The binder covers a long, mostly helical surface of a DUF5082 family protein from Enterococcus faecalis, where leucines, valines and aromatic rings lie among charged side chains. What is described here as a structure or an effect on binding is computed, not measured.

Target sequence: MDQKIRELEKAIRELSREILSIHQLKSTVSSQLKSISGSNFKGTRRNKYNEKVRKVDSDLSKYATKNQENLQTFQRKLSNLQEEAQREAMTISSLNSQISALLSIAMSLDS

The starting design, a 67-residue minibinder with two helices: EEEAEEFRREQEEALKELQKLINELQKLAQSSSADEDTEDKMFKLLTGLERVLVKSQIFAMRRKELL

The predicted pose of the binder on its target:
């Protein structure tokens, strides 16, 4: 249980860093590649360049969205595992209380 | 879980390749060299970016499926 929680926490941290990296790459595409100057892309070649850059930007957005969805799924699974771990701890505590009560009864019968 | 870790590493490698290709494109876009050879290199880099992005989305979908 605790190992599964640690592994999922690690995966969440790694995915968060990847999402940040994707947004940084998209920012570079938007700010520096969409409005190039000094390029000789003219006419049809400029249209092809613009189309490819727009597609890359769109695909980066889709990639970020997919990873954000994965992150939300991982976070829900982590919450469920943490709830399960808490319920198990409460069950153990309840059993320990019952055992202590039974031992107290057994001790008083010996007297 | 081994498969999920493999896809995570593949996504990390794909992100590094995306960064490399975008950096190369950025350098060519800032260059004053305004010839067809430079334009062809930029088109080739853009096509490479498209390919890596397709792979990256597949890896992201496969990580989700392994949950």
């Amino acid at each position: 249980m605790d190992q599964k929680i640690r592994e999922l926490e690690k995966a969440i941290r790694e995915l968060s860093r990847e999402i940040l990296s994707i947004h940084q790459l998209k920012s570079t595409v938007s700010s520096q590649l969409k409005s190039i100057s000094g390029s000789n892309f003219k006419g049809t070649r400029r249209n092809k360049y613009n189309e490819k850059v727009r597609k890359v930007d769109s695909d980066l957005s889709k990639y970020a969205t997919k990873n954000q969805e994965n992150l939300q799924t991982f976070q829900r699974k982590l919450s469920n595992l943490q709830e399960e771990a808490q319920r198990e701890a409460m069950t153990i505590s309840s059993l320990n209380s019952q055992i202590s009560a039974l031992l107290s009864i057994a001790m008083s019968l010996d007297s | 879980e081994e498969e999920a870790e493999e896809f995570r590493r593949e996504q990390e490698e794909a992100l590094k390749e995306l960064q490399k290709l975008i950096n190369e494109l950025q350098k060519l876009a800032q260059s004053s060299s305004a010839d067809e050879d430079t334009e062809d290199k930029m088109f080739k880099l853009l096509t490479g970016l498209e390919r890596v992005l397709v792979k990256s989305q597949i890896f992201a979908m496969r990580r989700k499926e392994l949950l």

Every swap is made in the binder. Each variant is compared with the working design, the best one so far, which is replaced only when a variant improves on it.

The first variant, p.Thr47Asp, is predicted to strengthen binding. In the binder's second helix, Thr47 forms a hydrogen bond with target Lys52, and aspartate turns this into a salt bridge. Binder Glu50 meanwhile switches from target Lys52 to Lys55, coming near the like charge of target Asp59. A negative partner for Lys52 plausibly explains the gain, and Asp47 enters the working design.

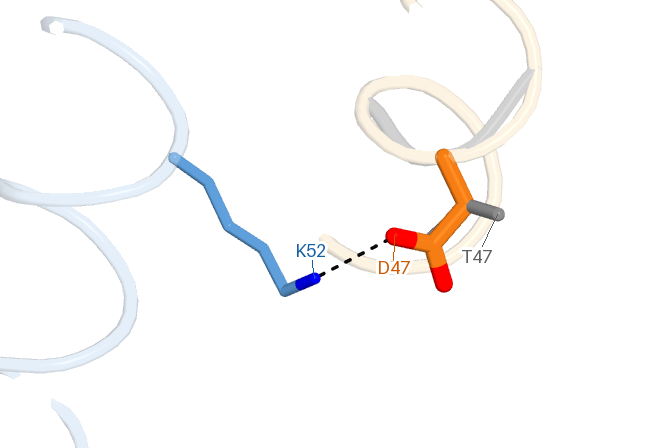
The p.Thr47Asp swap beside target Lys52, with the old side chain in gray, the new one in orange and target residues in blue. These views use one predicted model apiece and draw its polar contacts as dashes; the text follows the consensus of the predictions, so the two can differ.

With p.Leu25Phe, p.Ser33Leu and p.Leu67Arg together, predicted affinity falls sharply. Phe25 keeps the contact with target Leu33 and adds target Ile36 and Tyr49, while the binder's new loop leucine also reaches Ile36. At the binder's tip, however, Arg67 gives up the contact with target Phe74 and the backbone hydrogen bond to target Lys77. That loss may matter, although the three swaps cannot be judged separately.

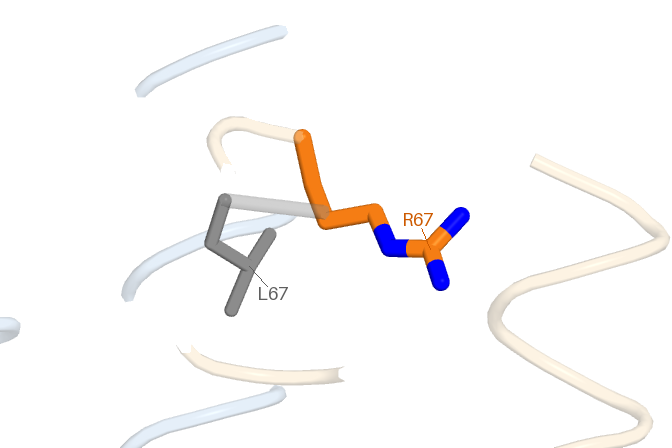
The p.Leu67Arg swap, with the old binder laid onto the new pose and no target residue close enough to draw.

The combination of p.Leu25Ser, p.Asp40Thr and p.Glu50Arg is far inferior by the score, and the binder can no longer be placed reliably. Serine removes the hydrophobic side chain that meets target Leu33, threonine removes an acid paired with target Arg45, and arginine reverses the charge facing target Lys55. Any of these could contribute.

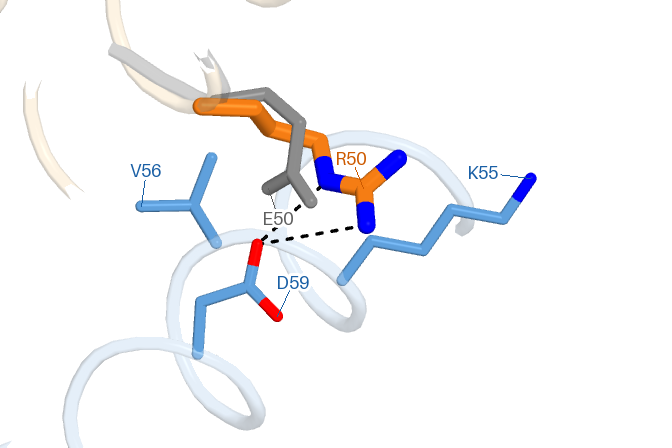
The p.Glu50Arg swap with target Lys55, Val56 and Asp59.

A variant carrying p.Leu15Met, p.Ala34Val and p.Leu53Phe underperforms in silico. Met15 shifts from target Glu18 to Ser21, Ile22 and Leu25, Val34 reaches target Ile36 and Phe41, and Phe53 keeps the same neighbors as the leucine. Elsewhere, binder Leu18, Met42 and Leu46 lose touch with target Leu25, Phe41 and Val53, respectively. The new side chains may gain their contacts at the expense of existing ones.

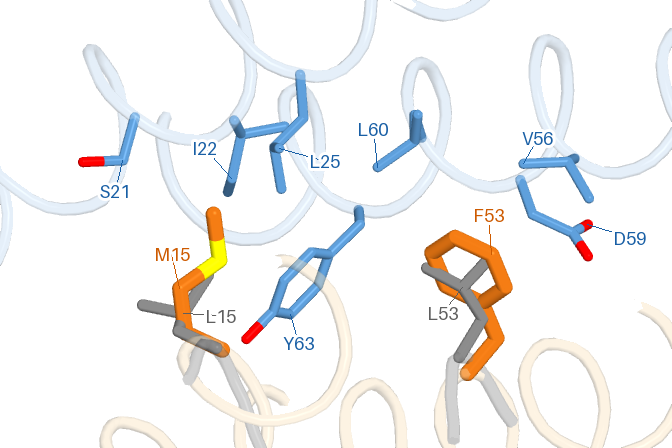
The p.Leu15Met and p.Leu53Phe swaps with target Ser21, Ile22, Leu25, Val56, Asp59, Leu60 and Tyr63.

On its own, p.Gln26Gly is predicted to be harmless but no improvement. In the working design this first-helix glutamine only grazes target Thr28, Gln32 and Leu33, so removing its side chain probably sacrifices little. The working design keeps Gln26.

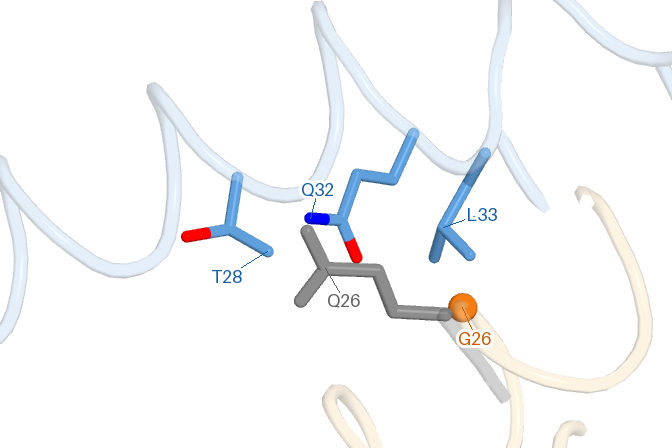
The p.Gln26Gly swap with target Thr28, Gln32 and Leu33.

Combining p.Gln26Tyr, p.Ala29Met and p.Leu46Asp is predicted to weaken binding greatly, and the model finds no trustworthy arrangement of the complex. The first two swaps add bulk where contact is light. The third puts a charge in place of a leucine nestled against target Tyr49, Lys52 and Val53. Shielding a carboxylate from water is costly, which makes Asp46 a reasonable suspect.

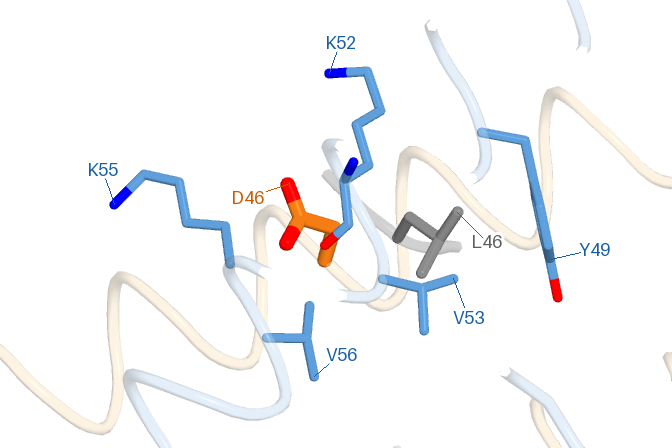
The p.Leu46Asp swap, laid onto the earlier design's pose, with target Tyr49, Lys52, Val53, Lys55 and Val56.

Predicted affinity falls with p.Ala34Asp, p.Glu50Ile and p.Ser56Leu. Asp34 stays at the fringe near target Asn40, and Leu56 meets target Tyr63 as the serine does. Ile50 trades the salt bridge to target Lys55 for nonpolar contact with Lys55 and Val56. Along the first helix, binder Gln11, Leu15 and Gln19 each lose an interaction, which suggests a shift in fit without showing which swap causes it.

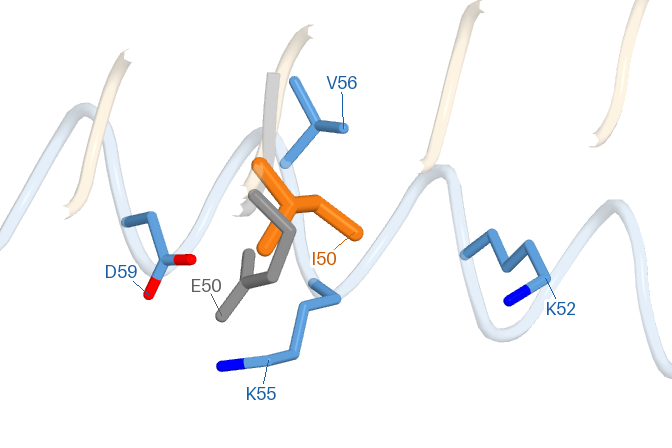
The p.Glu50Ile swap with target Lys52, Lys55, Val56 and Asp59.

The set p.Leu15Ile, p.Leu46Asp and p.Leu67Tyr is predicted to be very harmful, leaving the binder's position uncertain. The replaced leucines lie against target Glu18, the Tyr49 and Val53 patch, and Phe74, respectively. Asp46 again accompanies a poorly defined complex, this time with different companions. This adds to the case for a hydrophobic residue there, though it does not isolate the effect.

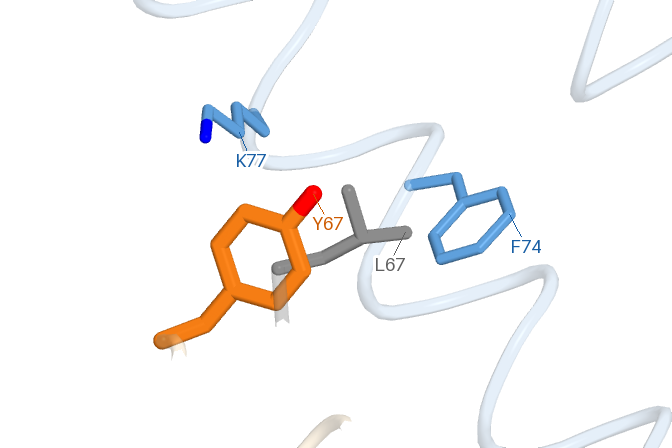
The p.Leu67Tyr swap, laid onto the earlier design's pose, with target Phe74 and Lys77.

Together, p.Arg8Lys, p.Gln11His and p.Glu39Asn underperform badly in silico. Lys8 preserves the salt bridge to target Glu14 but sits near the positive charge of target Lys10. His11 keeps a hydrogen bond to target Tyr63 and exchanges the one to Asn67 for one to Glu18. Asn39 still touches target Phe41 but, being neutral, cannot form the salt bridge to target Arg45. These polar losses may add up, along with lost contacts from binder Leu46 and Leu49 to target Val53 and Val56.

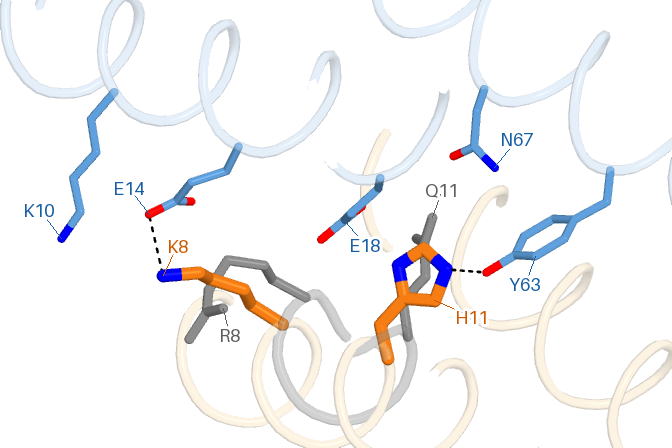
The p.Gln11His and p.Arg8Lys swaps with target Lys10, Glu14, Glu18, Tyr63 and Asn67.

The single swap p.Arg8Gly leaves predicted affinity essentially unchanged. Arginine's salt bridge to target Glu14 disappears, and glycine merely brushes target Glu18. This ion pair seems to contribute little, perhaps because water competes for both charges. Arg8 stays in the working design.

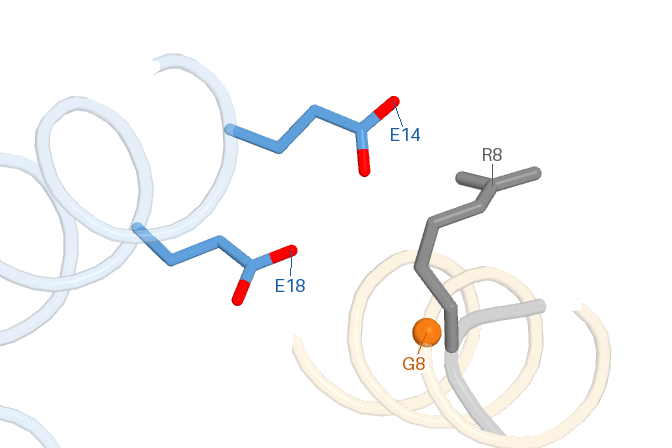
The p.Arg8Gly swap with target Glu14 and Glu18.

A variant with p.Ala34Glu, p.Glu39Asp and p.Ala60Leu is markedly inferior by the score. Glu34 remains peripheral, and Asp39 retains both target Phe41 and the salt bridge to target Arg45. Ala60 has a backbone hydrogen bond to target Asn70, whereas Leu60 lacks it and presses against target Tyr63, Lys66, Asn67 and Asn70. Crowding in this largely polar site is possible, but the contacts do not clearly account for so large a drop.

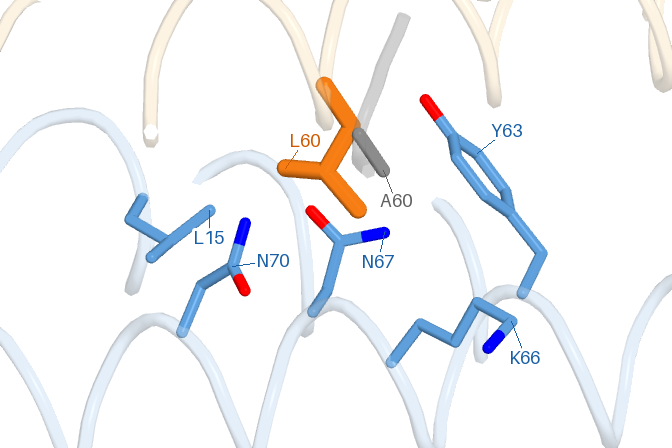
The p.Ala60Leu swap with target Leu15, Tyr63, Lys66, Asn67 and Asn70.

Alone, p.Leu18Val is predicted to weaken binding. Both side chains touch target Leu25, but with valine the nearby binder Ile22 loses contact with target Thr28. Valine is shorter and branches next to the backbone, which suits a helix less well, so it may support this part of the interface less effectively.

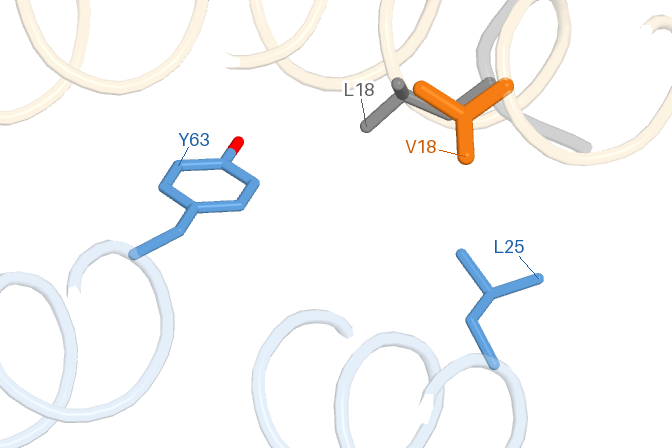
The p.Leu18Val swap with target Leu25 and Tyr63.

Introducing p.Phe43Ile, p.Leu53Val and p.Leu67Trp is predicted to be harmful. Phe43 spans target Phe41, Arg45, Lys48, Tyr49 and Lys52, whereas isoleucine no longer reaches Phe41 or Arg45. Val53 likewise falls short of target Val56. Trp67 keeps target Phe74 and adds Glu7, Leu8 and Ala11, but this broader contact at the tip apparently cannot offset smaller side chains in the middle.

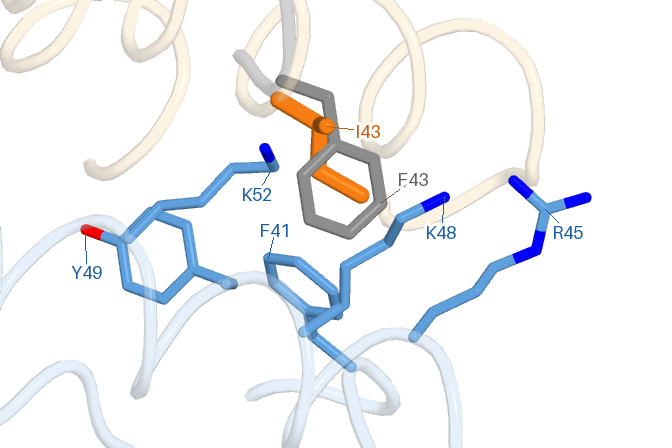
The p.Phe43Ile swap with target Phe41, Arg45, Lys48, Tyr49 and Lys52.

The swap p.Glu36Leu is about equal to the working design by the score. Near the start of the second helix, glutamate makes only glancing contact with target Arg45, while leucine rests against it. With binder Glu39 and Asp40 already pairing with that arginine, position 36 may have little to add, and the swap is not kept.

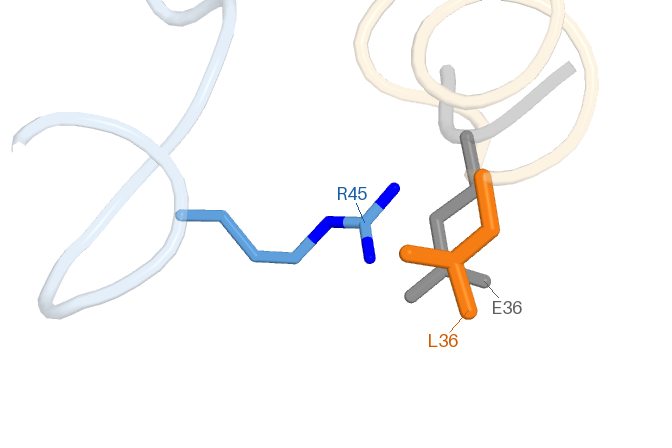
The p.Glu36Leu swap with target Arg45.

With p.Glu13Asp, p.Glu50Ile and p.Arg63Tyr, predicted affinity rises. Position 13 has no lasting contact with the target before or after. Ile50 lies against target Lys55 and Val56, giving up a salt bridge but also removing the negative charge near target Asp59. Binder Tyr63 replaces arginine's salt bridge to target Glu18 with contact against the ring of target Phe74, and binder Met61 now meets target Lys66.

Better hydrophobic contact is a plausible explanation. Yet Ile50 also appears in an earlier, inferior variant, so no one swap can take the credit. All three enter the working design.

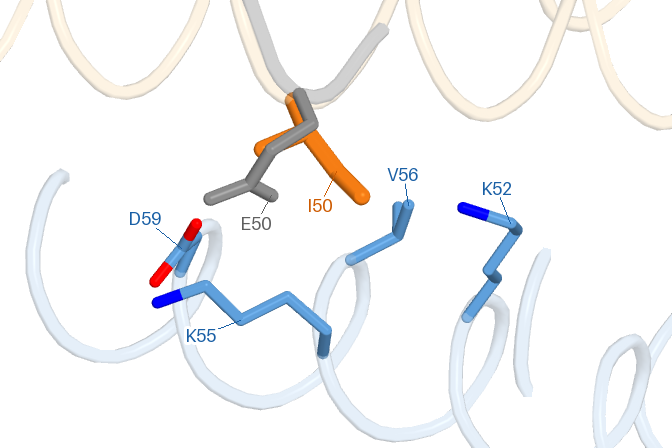
The p.Glu50Ile swap with target Lys52, Lys55, Val56 and Asp59.

The swap p.Ala29Gly is predicted to be neutral. Late in the first helix, alanine only skims target Leu33, Ile36 and Asn40, and glycine stays loosely near the last two. Binder Ile22 and Met42 pick up contacts with target Leu33 and Ile36, but to no net effect, so Ala29 is retained.

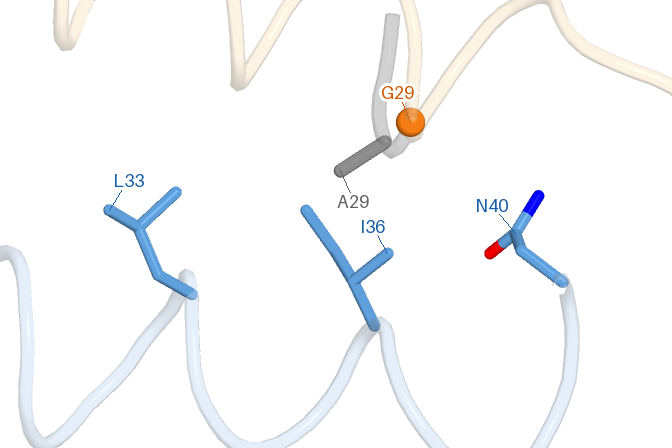
The p.Ala29Gly swap with target Leu33, Ile36 and Asn40.

The best design overall carries p.Glu13Asp, p.Thr47Asp, p.Glu50Ile and p.Arg63Tyr. It far outperforms the starting design in silico, and its interface is modelled with confidence.

Final sequence: EEEAEEFRREQEDALKELQKLINELQKLAQSSSADEDTEDKMFKLLDGLIRVLVKSQIFAMRYKELL

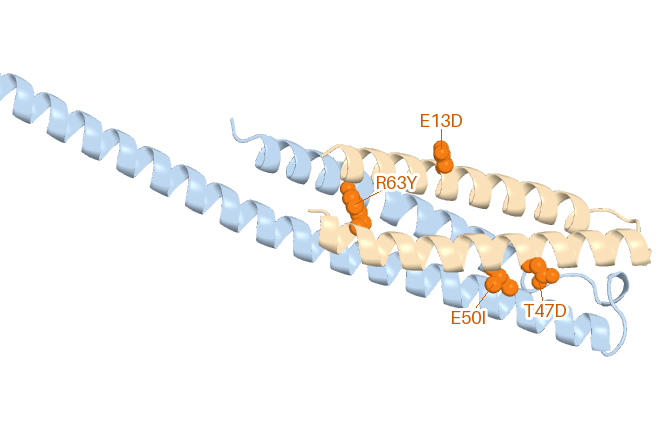
The whole final complex, with the target in pale blue, the binder in pale orange and side chains that differ from the start as orange spheres.

For this target, the predictions favor a hydrophobic strip along both binder helices. On the first, Leu18, Ile22 and Leu25 cover target Leu25, Thr28 and Leu33, with leucine preferred to valine at position 18. On the second, Phe43 and Leu46 meet the region around target Phe41, Tyr49 and Val53, while Ile50 and Leu53 cover target Val56. Binder Tyr63 and Leu67 finish the strip at target Phe74.

The favored polar residues complement their neighbors: an acid at binder position 47 for target Lys52, acids at 39 and 40 for target Arg45, and a glutamine at 11 to hydrogen-bond with target Tyr63 and Asn67. Binder positions 8, 26, 29 and 36 tolerate the single swaps tested.

The predictions argue against shortening Leu18 and, less firmly because the swaps come in groups, against a charge at 46 or 67, smaller residues at 43 and 53, and added bulk at 60. They favor side chains that fit the hydrophobic patches without displacing their neighbors, flanked by acids that face the target's positive charges.